# Nanobody substitutions against a bacterial ArsR-type protein

The target was a bacterial HTH arsR-type domain-containing protein, possibly just one domain of it: MQIKAMASEVRMSVLRHLADAKKHFGHQWSADPEEFGVCMTLIAEAMDISQPTVSRHLDILKQAGFITVRKHQKWSYCKRDEAVIQDYLAWLQQQLSATA

The starting binder was a 126-residue nanobody, numbered sequentially rather than by an antibody scheme: QVQLQESGGGLVAAGGSLRLSCAASGNSISNYLMGWYRQAPGKERELVASINSNGYTNYADSVKGRFTISRDNAKNTVYLAMASLKPEDTAVYYCAAVDESELRPSYRELDLWDYWGQGTQVTVSS

Modelled complex:
Amino acid sequence: MQIKAMASEVRMSVLRHLADAKKHFGHQWSADPEEFGVCMTLIAEAMDISQPTVSRHLDILKQAGFITVRKHQKWSYCKRDEAVIQDYLAWLQQQLSATA
Amino acid sequence: QVQLQESGGGLVAAGGSLRLSCAASGNSISNYLMGWYRQAPGKERELVASINSNGYTNYADSVKGRFTISRDNAKNTVYLAMASLKPEDTAVYYCAAVDESELRPSYRELDLWDYWGQGTQVTVSS
């Protein structure tokens, strides 16, 4: 599940942009992009793809647990789940490490 | 309908401070996104700061740490406190307003804003 979610340049780019949300989405007027999350419309703009397409990518990341999504005043906001991402990275390191 | 009137501009030495006010009339601004723009001669208007109805603020990188936007909904007024002023801050400063219920969360484009003030001149001498 989580490996498939990471197997996309778009989804990797989304996670990288959200890692520095103030840098990439500082123009969000509605809420703090780091603390509250980044609106789906801004993510679509940054990826240069349609909102339905970005929605599908975000659902994949959400189902894998890498992001949380909350709705506020008819807009969806996405935020990284740092604990899940860190657990995945630790798991991946275990799987790919050279063993003696 | 909202009418906006800026005040507090003037001439100030570099390193000095000014406080701009934007008084609104005709309607309450309590549910409005409020912004300050500036326009230097020969340049396009640029966003300086914004504050939403919940008090969340945004600043242009060039003014971050030096300027503070605030609002007083009881007085129907928005302020821009400017400190550590530099000659490059010289511009006409405009107050702008738009009803948040009609907005997407992201845009700072000039056609976003429904109401504009007349502008107040800020001149920073070296």
């Amino acid at each position: 599940m989580q490996i498939k979610a990471m197997a996309s340049e778009v989804r990797m780019s989304v996670l990288r942009h959200l890692a520095d949300a103030k840098k990439h989405f500082g123009h969000q007027w509605s809420a703090d992009p780091e603390e509250f999350g980044v609106c789906m419309t801004l993510i679509a703009e940054a990826m240069d793809i349609s909102q339905p397409t970005v929605s599908r990518h975000l659902d994949i990341l959400k189902q894998a647990g890498f992001i949380t999504v909350r709705k506020h005043q008819k807009w969806s906001y996405c935020k990284r789940d740092e604990a899940v991402i860190q657990d995945y990275l630790a798991w991946l390191q275990q799987q790919l490490s050279a063993t003696a | 309908q909202v009418q906006l009137q800026e005040s507090g501009g003037g001439l100030v030495a570099a390193g000095g401070s000014l406080r701009l006010s934007c008084a609104a009339s005709g309607n309450s601004i309590s549910n409005y996104l409020m912004g300050w723009y500036r326009q230097a001669p020969g340049k396009e208007r640029e966003l300086v700061a914004s504050i939403n109805s919940n008090g969340y603020t945004n600043y242009a990188d060039s003014v971050k740490g030096r300027f503070t936007i605030s609002r007083d909904n009881a007085k129907n007024t928005v302020y821009l406190a400017m400190a550590s002023l530099k000659p490059e801050d010289t511009a006409v400063y405009y107050c702008a307003a738009v009803d948040e219920s009609e907005l997407r969360p992201s845009y700072r484009e000039l056609d976003l804003w429904d109401y504009w003030g007349q502008g107040t001149q800020v001149t920073v001498s070296s």

The site on the target took in a loop from Gly26 to Pro33, Cys39 in another loop, the helical residues Lys22, Thr41, Leu42 and Glu45, and the strands and turn from His72 to Trp75.

All structures and changes in binding here were computed, not measured. Each variant was built on and compared with the best design so far, called the parent.

## Variant 1: S50I and R104P

Ser50 in CDR2 and Arg104 in CDR3 had no definable contacts, because the starting nanobody could not be placed reliably on the target. Together, S50I and R104P were predicted to make it a stronger binder, and this became the parent.

Ile50 rested against the target's Trp29, and the backbone of Pro104 hydrogen-bonded to the same residue. Isoleucine offers a nonpolar surface to an aromatic ring, while proline may have stiffened CDR3 in a useful shape.

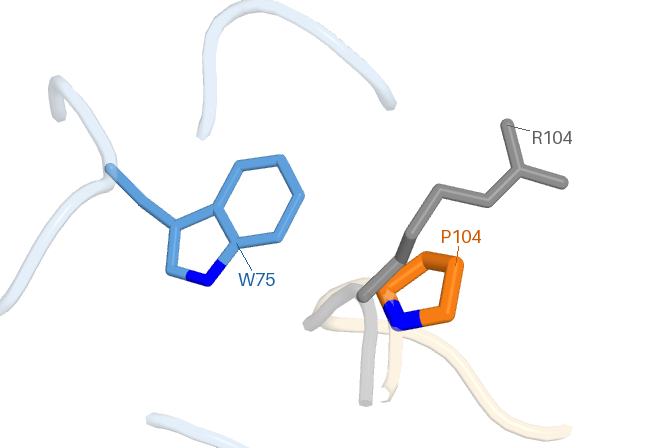
R104P near the target's Trp75, with the old side chain gray, the new one orange and target residues blue. These views use one predicted model apiece and draw its polar contacts as dashes; the description keeps to bonds found in a majority of the models.

## Variant 2: N54D, L103P, R108K and L112I

Asn54 in CDR2 grazed the target's His72. In CDR3, Leu103 lay against the target's Trp29, Arg108 packed and hydrogen-bonded with its His27, and Leu112 had no lasting contact. Modelled binding rose with these substitutions, and all four were carried forward.

Asp54, Pro103 and Ile112 behaved like their predecessors, while Lys108 kept only the packing. Asn52 lost packing and Pro105 a hydrogen bond with the target's Trp29, and Ser106 left its Leu42. These losses do not explain a gain, though another proline may have steadied the loop.

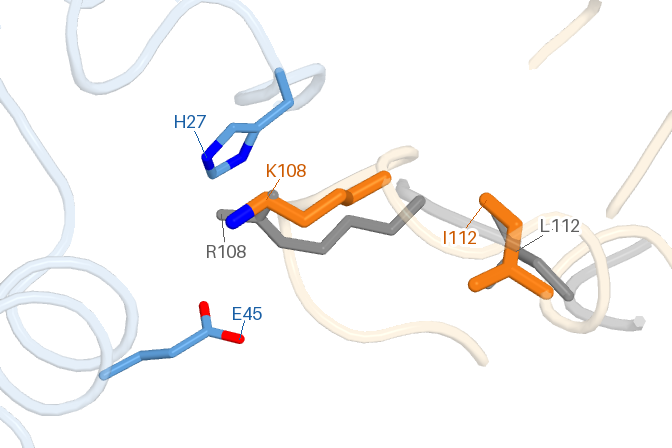
R108K and L112I, with the target's His27 and Glu45.

## Variant 3: L33D, N52D, D54K and Y56G

Leu33 in CDR1 touched the target's Trp29, and Asn52 hydrogen-bonded to the backbone of its Trp29 and Ser30. Asp54 brushed the target's His72, while Tyr56 covered its Trp29, Ala31 and Asp32. The computed verdict was a large loss of affinity.

The variant had no dependable position on the target. Putting charges beside the tryptophan and removing an aromatic ring could each have hurt, but their effects were not separated.

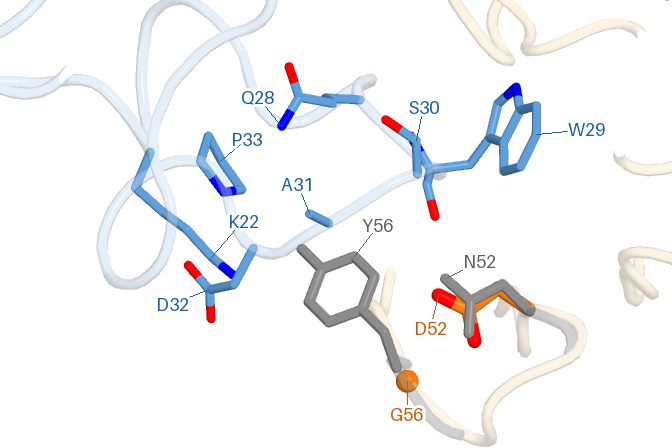
Y56G and N52D overlaid on the parent's pose, with the target's Lys22 and Gln28 through Pro33.

## Variant 4: N58Q, E100L, P104M and Y107N

Asn58 in CDR2 hydrogen-bonded to the target's Gly26 backbone. In CDR3, Glu100 packed against the target's Trp29 and Pro104 bonded to it through the backbone. Tyr107 lay along the target's His27 to Trp29, hydrogen-bonding to the backbone at Gly26 and His27. With these four replaced, the nanobody was expected to bind far less avidly.

No clear complex emerged. Y107N was a plausible culprit, since asparagine cannot cover as much surface as tyrosine, though any of the others could have contributed.

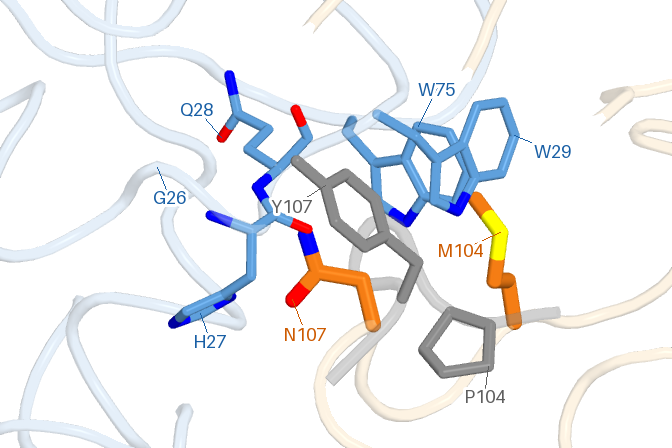
Y107N and P104M overlaid on the parent's pose, with the target's Gly26 through Trp29 and Trp75.

## Variant 5: P105Q and Y107N

Pro105 in CDR3 nestled against the target's Cys39, Leu42 and Trp75 and made a backbone-to-backbone hydrogen bond with its Trp29. Tyr107 lined the target's loop from Gly26 to Trp29. Exchanging both for amides was predicted to leave a much weaker binder.

Its placement became uncertain. Flexible, polar side chains were probably poor stand-ins for two closely fitted rings.

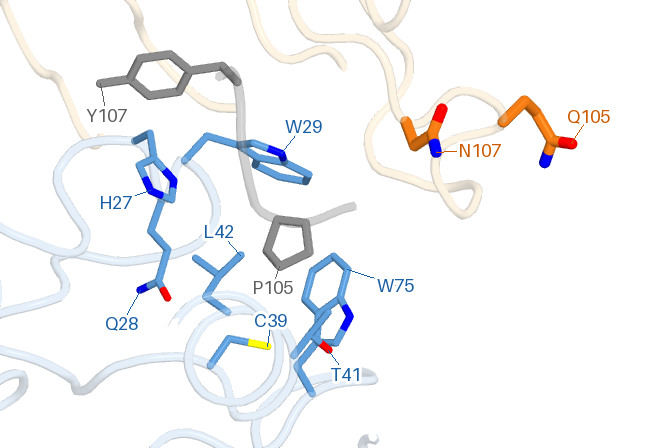
P105Q and Y107N overlaid on the parent's pose, with target residues including His27, Trp29, Cys39, Leu42 and Trp75.

## Variant 6: I50S, K108R, E109D and D111S

Ile50 leaned on the target's Trp29 and Lys108 on its His27, while Glu109 and Asp111 in CDR3 had no regular partners. Binding dropped in the model.

Ser50 only skimmed the tryptophan, whereas Arg108 added a hydrogen bond to the target's His27 and a salt bridge to its Glu45. Asp109 and Ser111 stayed clear. Asn58 moved its hydrogen bond from the target's Gly26 to Gln28, Pro105 left the target's Leu42, and Tyr107 left its Gln28. The lost packing may have outweighed the new polar bonds.

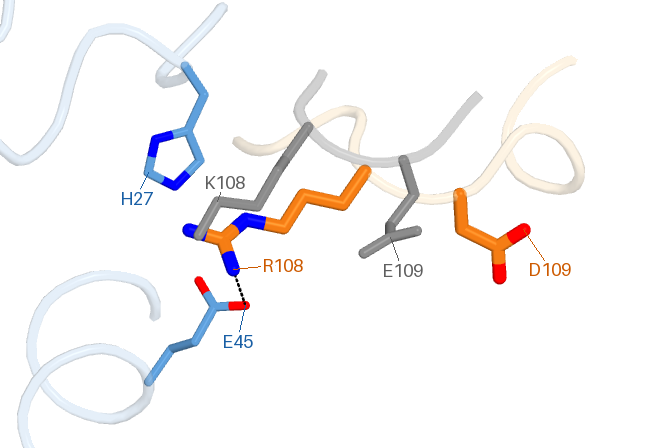
K108R and E109D, with the target's His27 and Glu45.

## Variant 7: N58P and D111R

Asn58 was hydrogen-bonded to the target's Gly26 backbone, and Asp111 made no consistent contact. The prediction for this pair was a gain in affinity, and it became the new parent.

Pro58 gave up the hydrogen bond and merely brushed the target's Gln28, while Arg111 found no partner. Tyr107 now packed against the target's Gly26, and Ile50 eased away from its Trp29. A better seat for Tyr107 may have helped, but neither substitution could be credited separately.

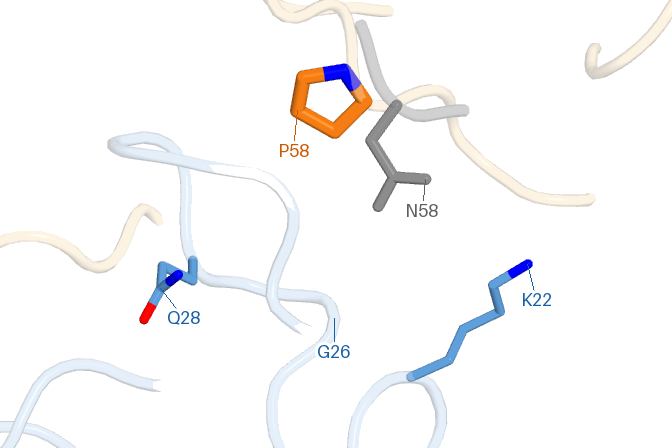
N58P, with the target's Lys22, Gly26 and Gln28.

## Variant 8: E109D

Glu109 in CDR3 had no persistent contact with the target. With E109D alone, the nanobody was expected to bind more avidly, and the substitution was kept.

Asp109 did not engage the target either, so contacts offer no explanation. The shorter acid might have influenced the loop's own shape.

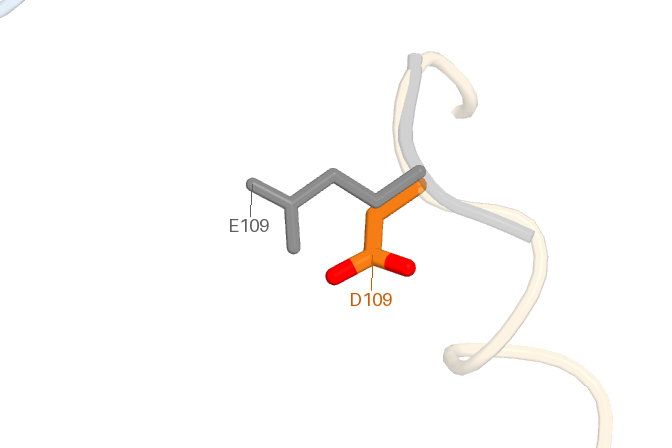
E109D, with no target residue close enough to draw.

## Variant 9: P104L and K108Q

Pro104 hydrogen-bonded to the target's Trp29 through its backbone, and Lys108 rested on the target's His27. These substitutions made the modelled binder much less potent.

Both contacts survived, and Leu104 even added packing against the target's Trp75. The cost may instead have come from losing proline's rigidity, or lysine's positive charge near the target's Glu45.

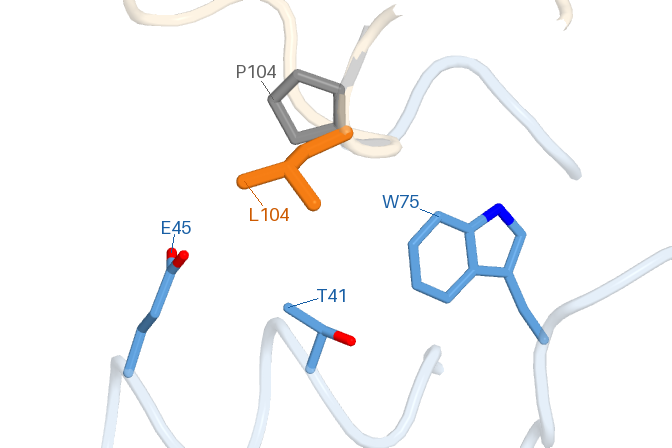
P104L, with the target's Thr41, Glu45 and Trp75.

## Variant 10: N52M and P103N

Asn52 held the target's backbone at Trp29 and Ser30 by hydrogen bonding, and Pro103 sat against that tryptophan. Computed binding fell sharply when both were replaced.

The nanobody no longer settled convincingly on the site. Methionine cannot reproduce an amide's hydrogen bonds, and asparagine is a more polar neighbor for tryptophan than proline, so either could have been responsible.

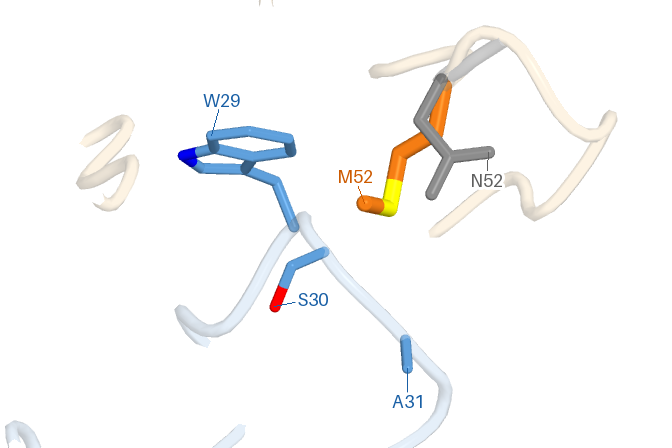
N52M overlaid on the parent's pose, with the target's Trp29, Ser30 and Ala31.

## Variant 11: I50S and K108R

In this parent, Ile50 only grazed the target's Trp29, and Lys108 still lay against its His27. The likely result of restoring both starting residues, according to the model, was a large loss of affinity.

Ser50 also grazed the tryptophan. Arg108 again hydrogen-bonded to the target's His27 and formed a salt bridge with its Glu45, but Tyr107 lost its packing on the target's Gly26. As in variant 6, extra polar bonds coincided with looser packing at Tyr107, suggesting that fit mattered more.

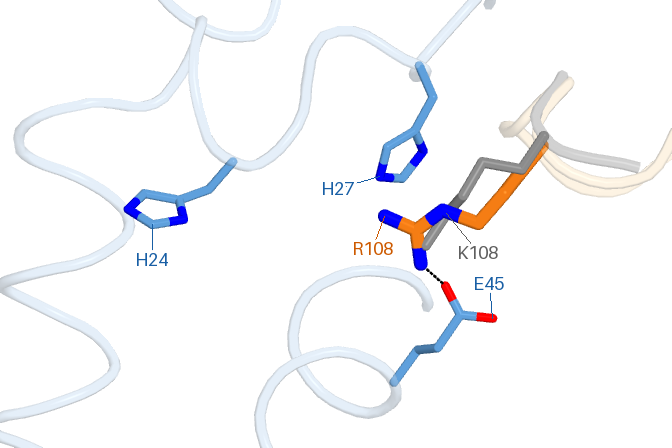
K108R, with the target's His24, His27 and Glu45.

## Variant 12: L33A

The binder's Leu33 pressed against the target's Trp29 from CDR1. Trimmed to alanine, the nanobody was predicted to bind far less tightly.

Ala33 still touched the tryptophan, and Ile50, Asn52 and Pro58 closed in on it. However, Ser106 lost a hydrogen bond to the target's His27 and Tyr107 its packing on Gly26. Even relief of a like-charge approach between framework Lys64 and the target's Lys22 did not compensate. Leucine's bulk probably held the tryptophan where the rest of the interface fitted best.

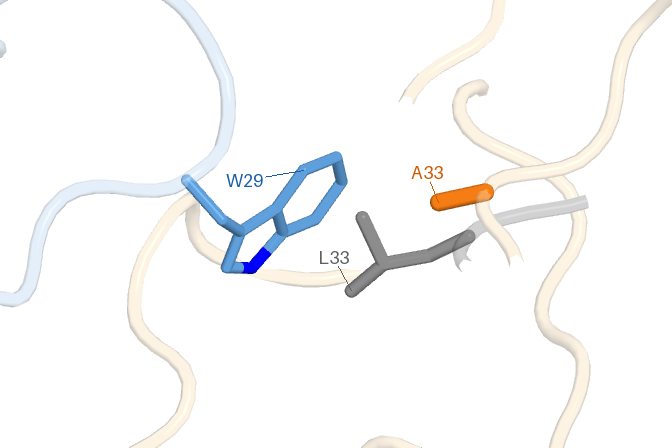
L33A, with the target's Trp29.

## Variant 13: P105S

Pro105 joined a backbone hydrogen bond with the target's Trp29 to packing on its Cys39, Leu42 and Trp75. Serine here rendered the binder much weaker in the prediction.

No trustworthy binding arrangement remained. This single substitution showed that Pro105 mattered by itself, probably because its ring both filled a nonpolar hollow and restrained the backbone.

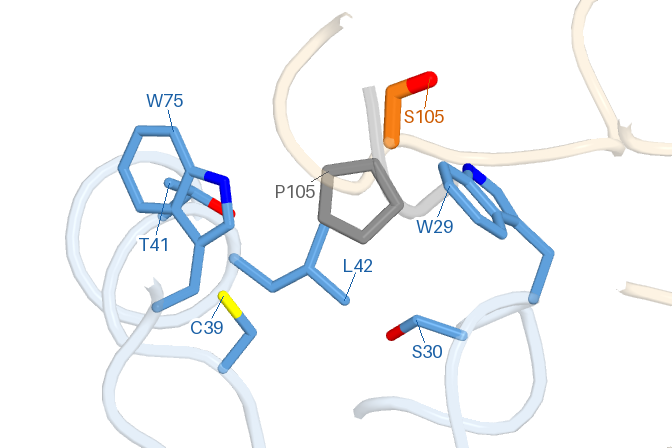
P105S, with the target's Trp29, Ser30, Cys39, Thr41, Leu42 and Trp75.

## Variant 14: P105E

The same proline, seated against the target's Cys39, Leu42 and Trp75, was next changed to glutamate. Modelled binding dropped steeply.

Again the complex was poorly defined. A charge is costly to bury among nonpolar groups, but the result with neutral serine suggested that losing the ring was damaging enough.

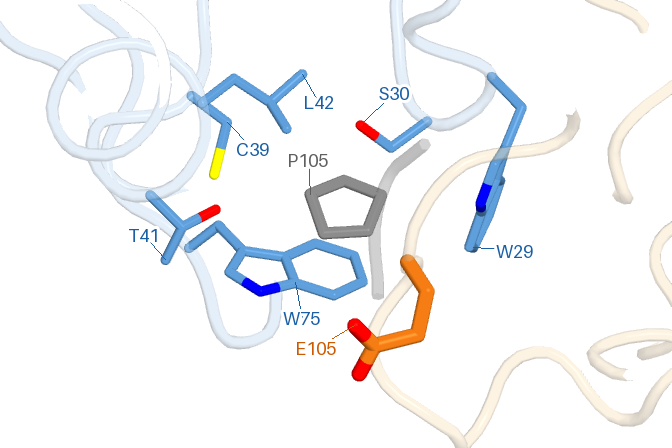
P105E overlaid on the parent's pose, with the target's Trp29, Ser30, Cys39, Thr41, Leu42 and Trp75.

## Variant 15: L33W, Y56V, E102D and Y107S

Leu33 met the target's Trp29, Tyr56 spanned its Trp29 and Ala31 through Pro33, and Tyr107 gripped its Gly26, His27 and Trp29. Glu102 in CDR3 had no stable contact. The calculation pointed to a major loss of affinity.

The variant could not be docked with any certainty. Removing both tyrosines probably stripped away much of the contact surface, and tryptophan at position 33 may have crowded the site.

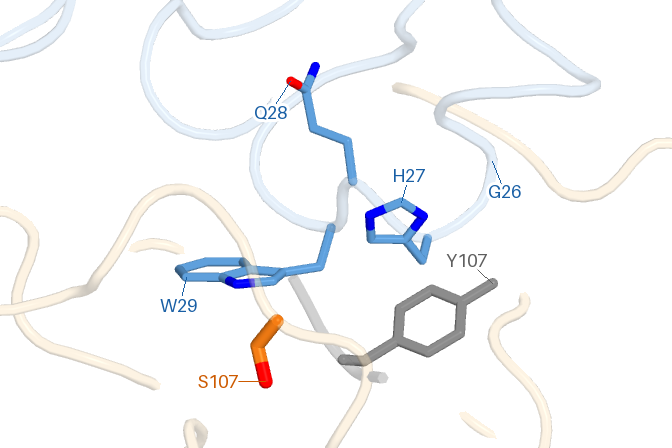
Y107S, with the target's Gly26 through Trp29.

## Variant 16: Y56P

Tyr56 in CDR2 lay across the target's Trp29, Ala31, Asp32 and Pro33. With proline in its place, the nanobody was expected to bind far more weakly.

It lost its well-defined seat on the target. Proline lacks tyrosine's broad face and may also have distorted CDR2. Glycine and valine here, although accompanied by other substitutions, were consistent with a need for the large ring.

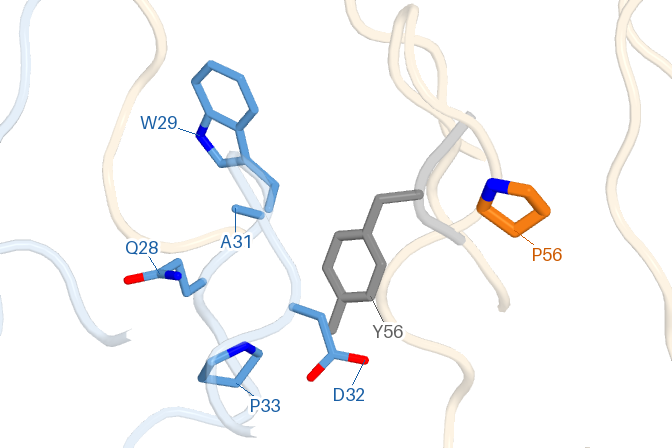
Y56P overlaid on the parent's pose, with the target's Gln28, Trp29 and Ala31 through Pro33.

## Variant 17: Y56P and K108H

This variant replaced both Tyr56, which covered the target's loop from Trp29 to Pro33, and Lys108, which touched its His27. The pair was predicted to make the binder much less potent.

The binding mode was again unresolved. Y56P had done that alone, so the result said little about histidine beyond its failure to compensate.

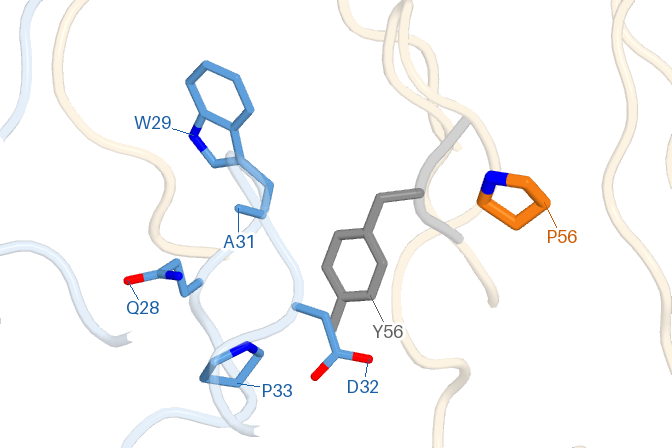
Y56P overlaid on the parent's pose, with the target's Gln28, Trp29 and Ala31 through Pro33.

## Variant 18: S101L and P103I

In CDR3, the backbone of Ser101 hydrogen-bonded to the target's Lys74, and Pro103 contacted its Trp29. Binding declined in the model.

Leu101 and Ile103 preserved both interactions. Tyr107 gained packing on the target's Gln28, while Asp54 lost a hydrogen bond it had by then formed with the target's His72. That loss or a looser CDR3 might explain the decline.

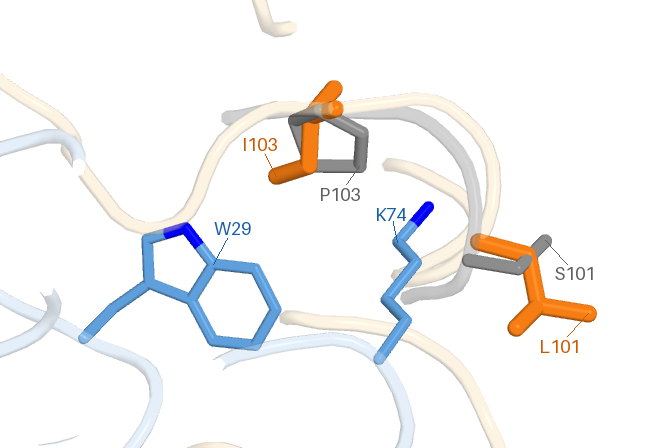
P103I and S101L, with the target's Trp29 and Lys74.

## Variant 19: P103D and K108E

Pro103 and Lys108 rested on the target's Trp29 and His27, respectively. Making both acidic gave a large predicted loss of affinity.

No credible complex was found. Aspartate probably suited the tryptophan's face poorly, and Glu108 may have been repelled by the target's Glu45.

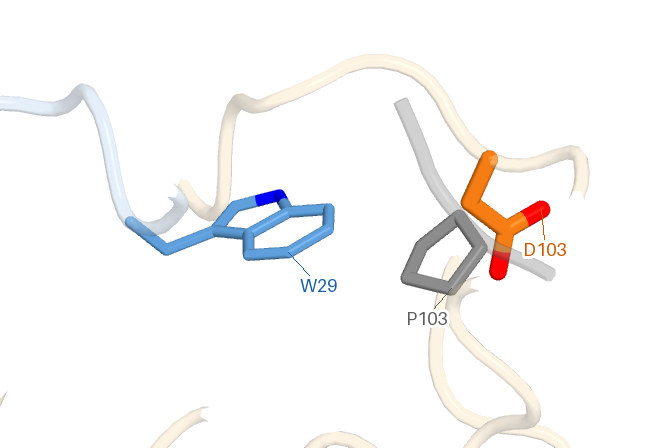
P103D, with the target's Trp29.

## The best design

Variant 8 was the best overall, carrying S50I, N54D, N58P, L103P, R104P, R108K, E109D, D111R and L112I. It was predicted to bind far better than the starting nanobody, through a confidently modelled interface.

Its sequence was: QVQLQESGGGLVAAGGSLRLSCAASGNSISNYLMGWYRQAPGKERELVAIINSDGYTPYADSVKGRFTISRDNAKNTVYLAMASLKPEDTAVYYCAAVDESEPPPSYKDLRIWDYWGQGTQVTVSS

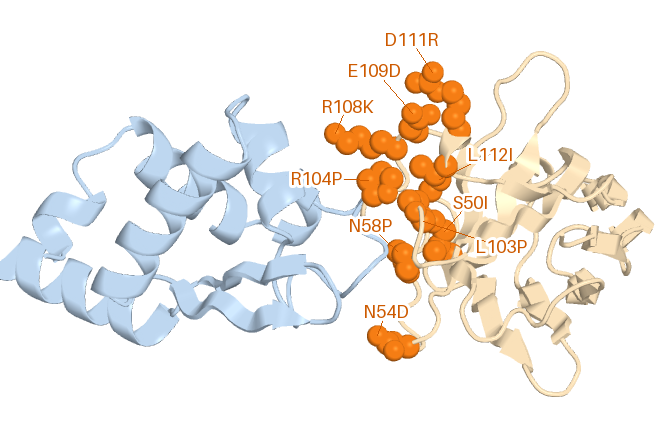
The final complex, with the target pale blue, the binder pale orange and side chains that differ from the start as orange spheres.

## What this target wants from a binder

The predictions favored a binder that surrounds the target's Trp29, using Leu33, Tyr56, Glu100, Pro103 and Tyr107 for packing and Asn52 for hydrogen bonds to the loop's backbone. Single substitutions gave the firmest support to leucine's bulk at 33, a broad aromatic ring at 56, and proline at 105 against the target's Cys39, Leu42 and Trp75.

Combined substitutions also pointed to keeping prolines at 103 and 104, tyrosine at 107 along the target's Gly26 and His27, and Ile50 together with Lys108. At the edges, Asp54, Ser101 and Ser106 hydrogen-bonded to the target's His72, Lys74 and His27, respectively. Aspartate was preferred to glutamate at 109 despite having no steady contact.

The predictions disfavored shrinking the side chains around the target's Trp29, introducing charges against its ring, or replacing the CDR3 prolines with polar residues. An added salt bridge or packing contact was no guarantee of better predicted binding, especially when Tyr107 lost some of its fit.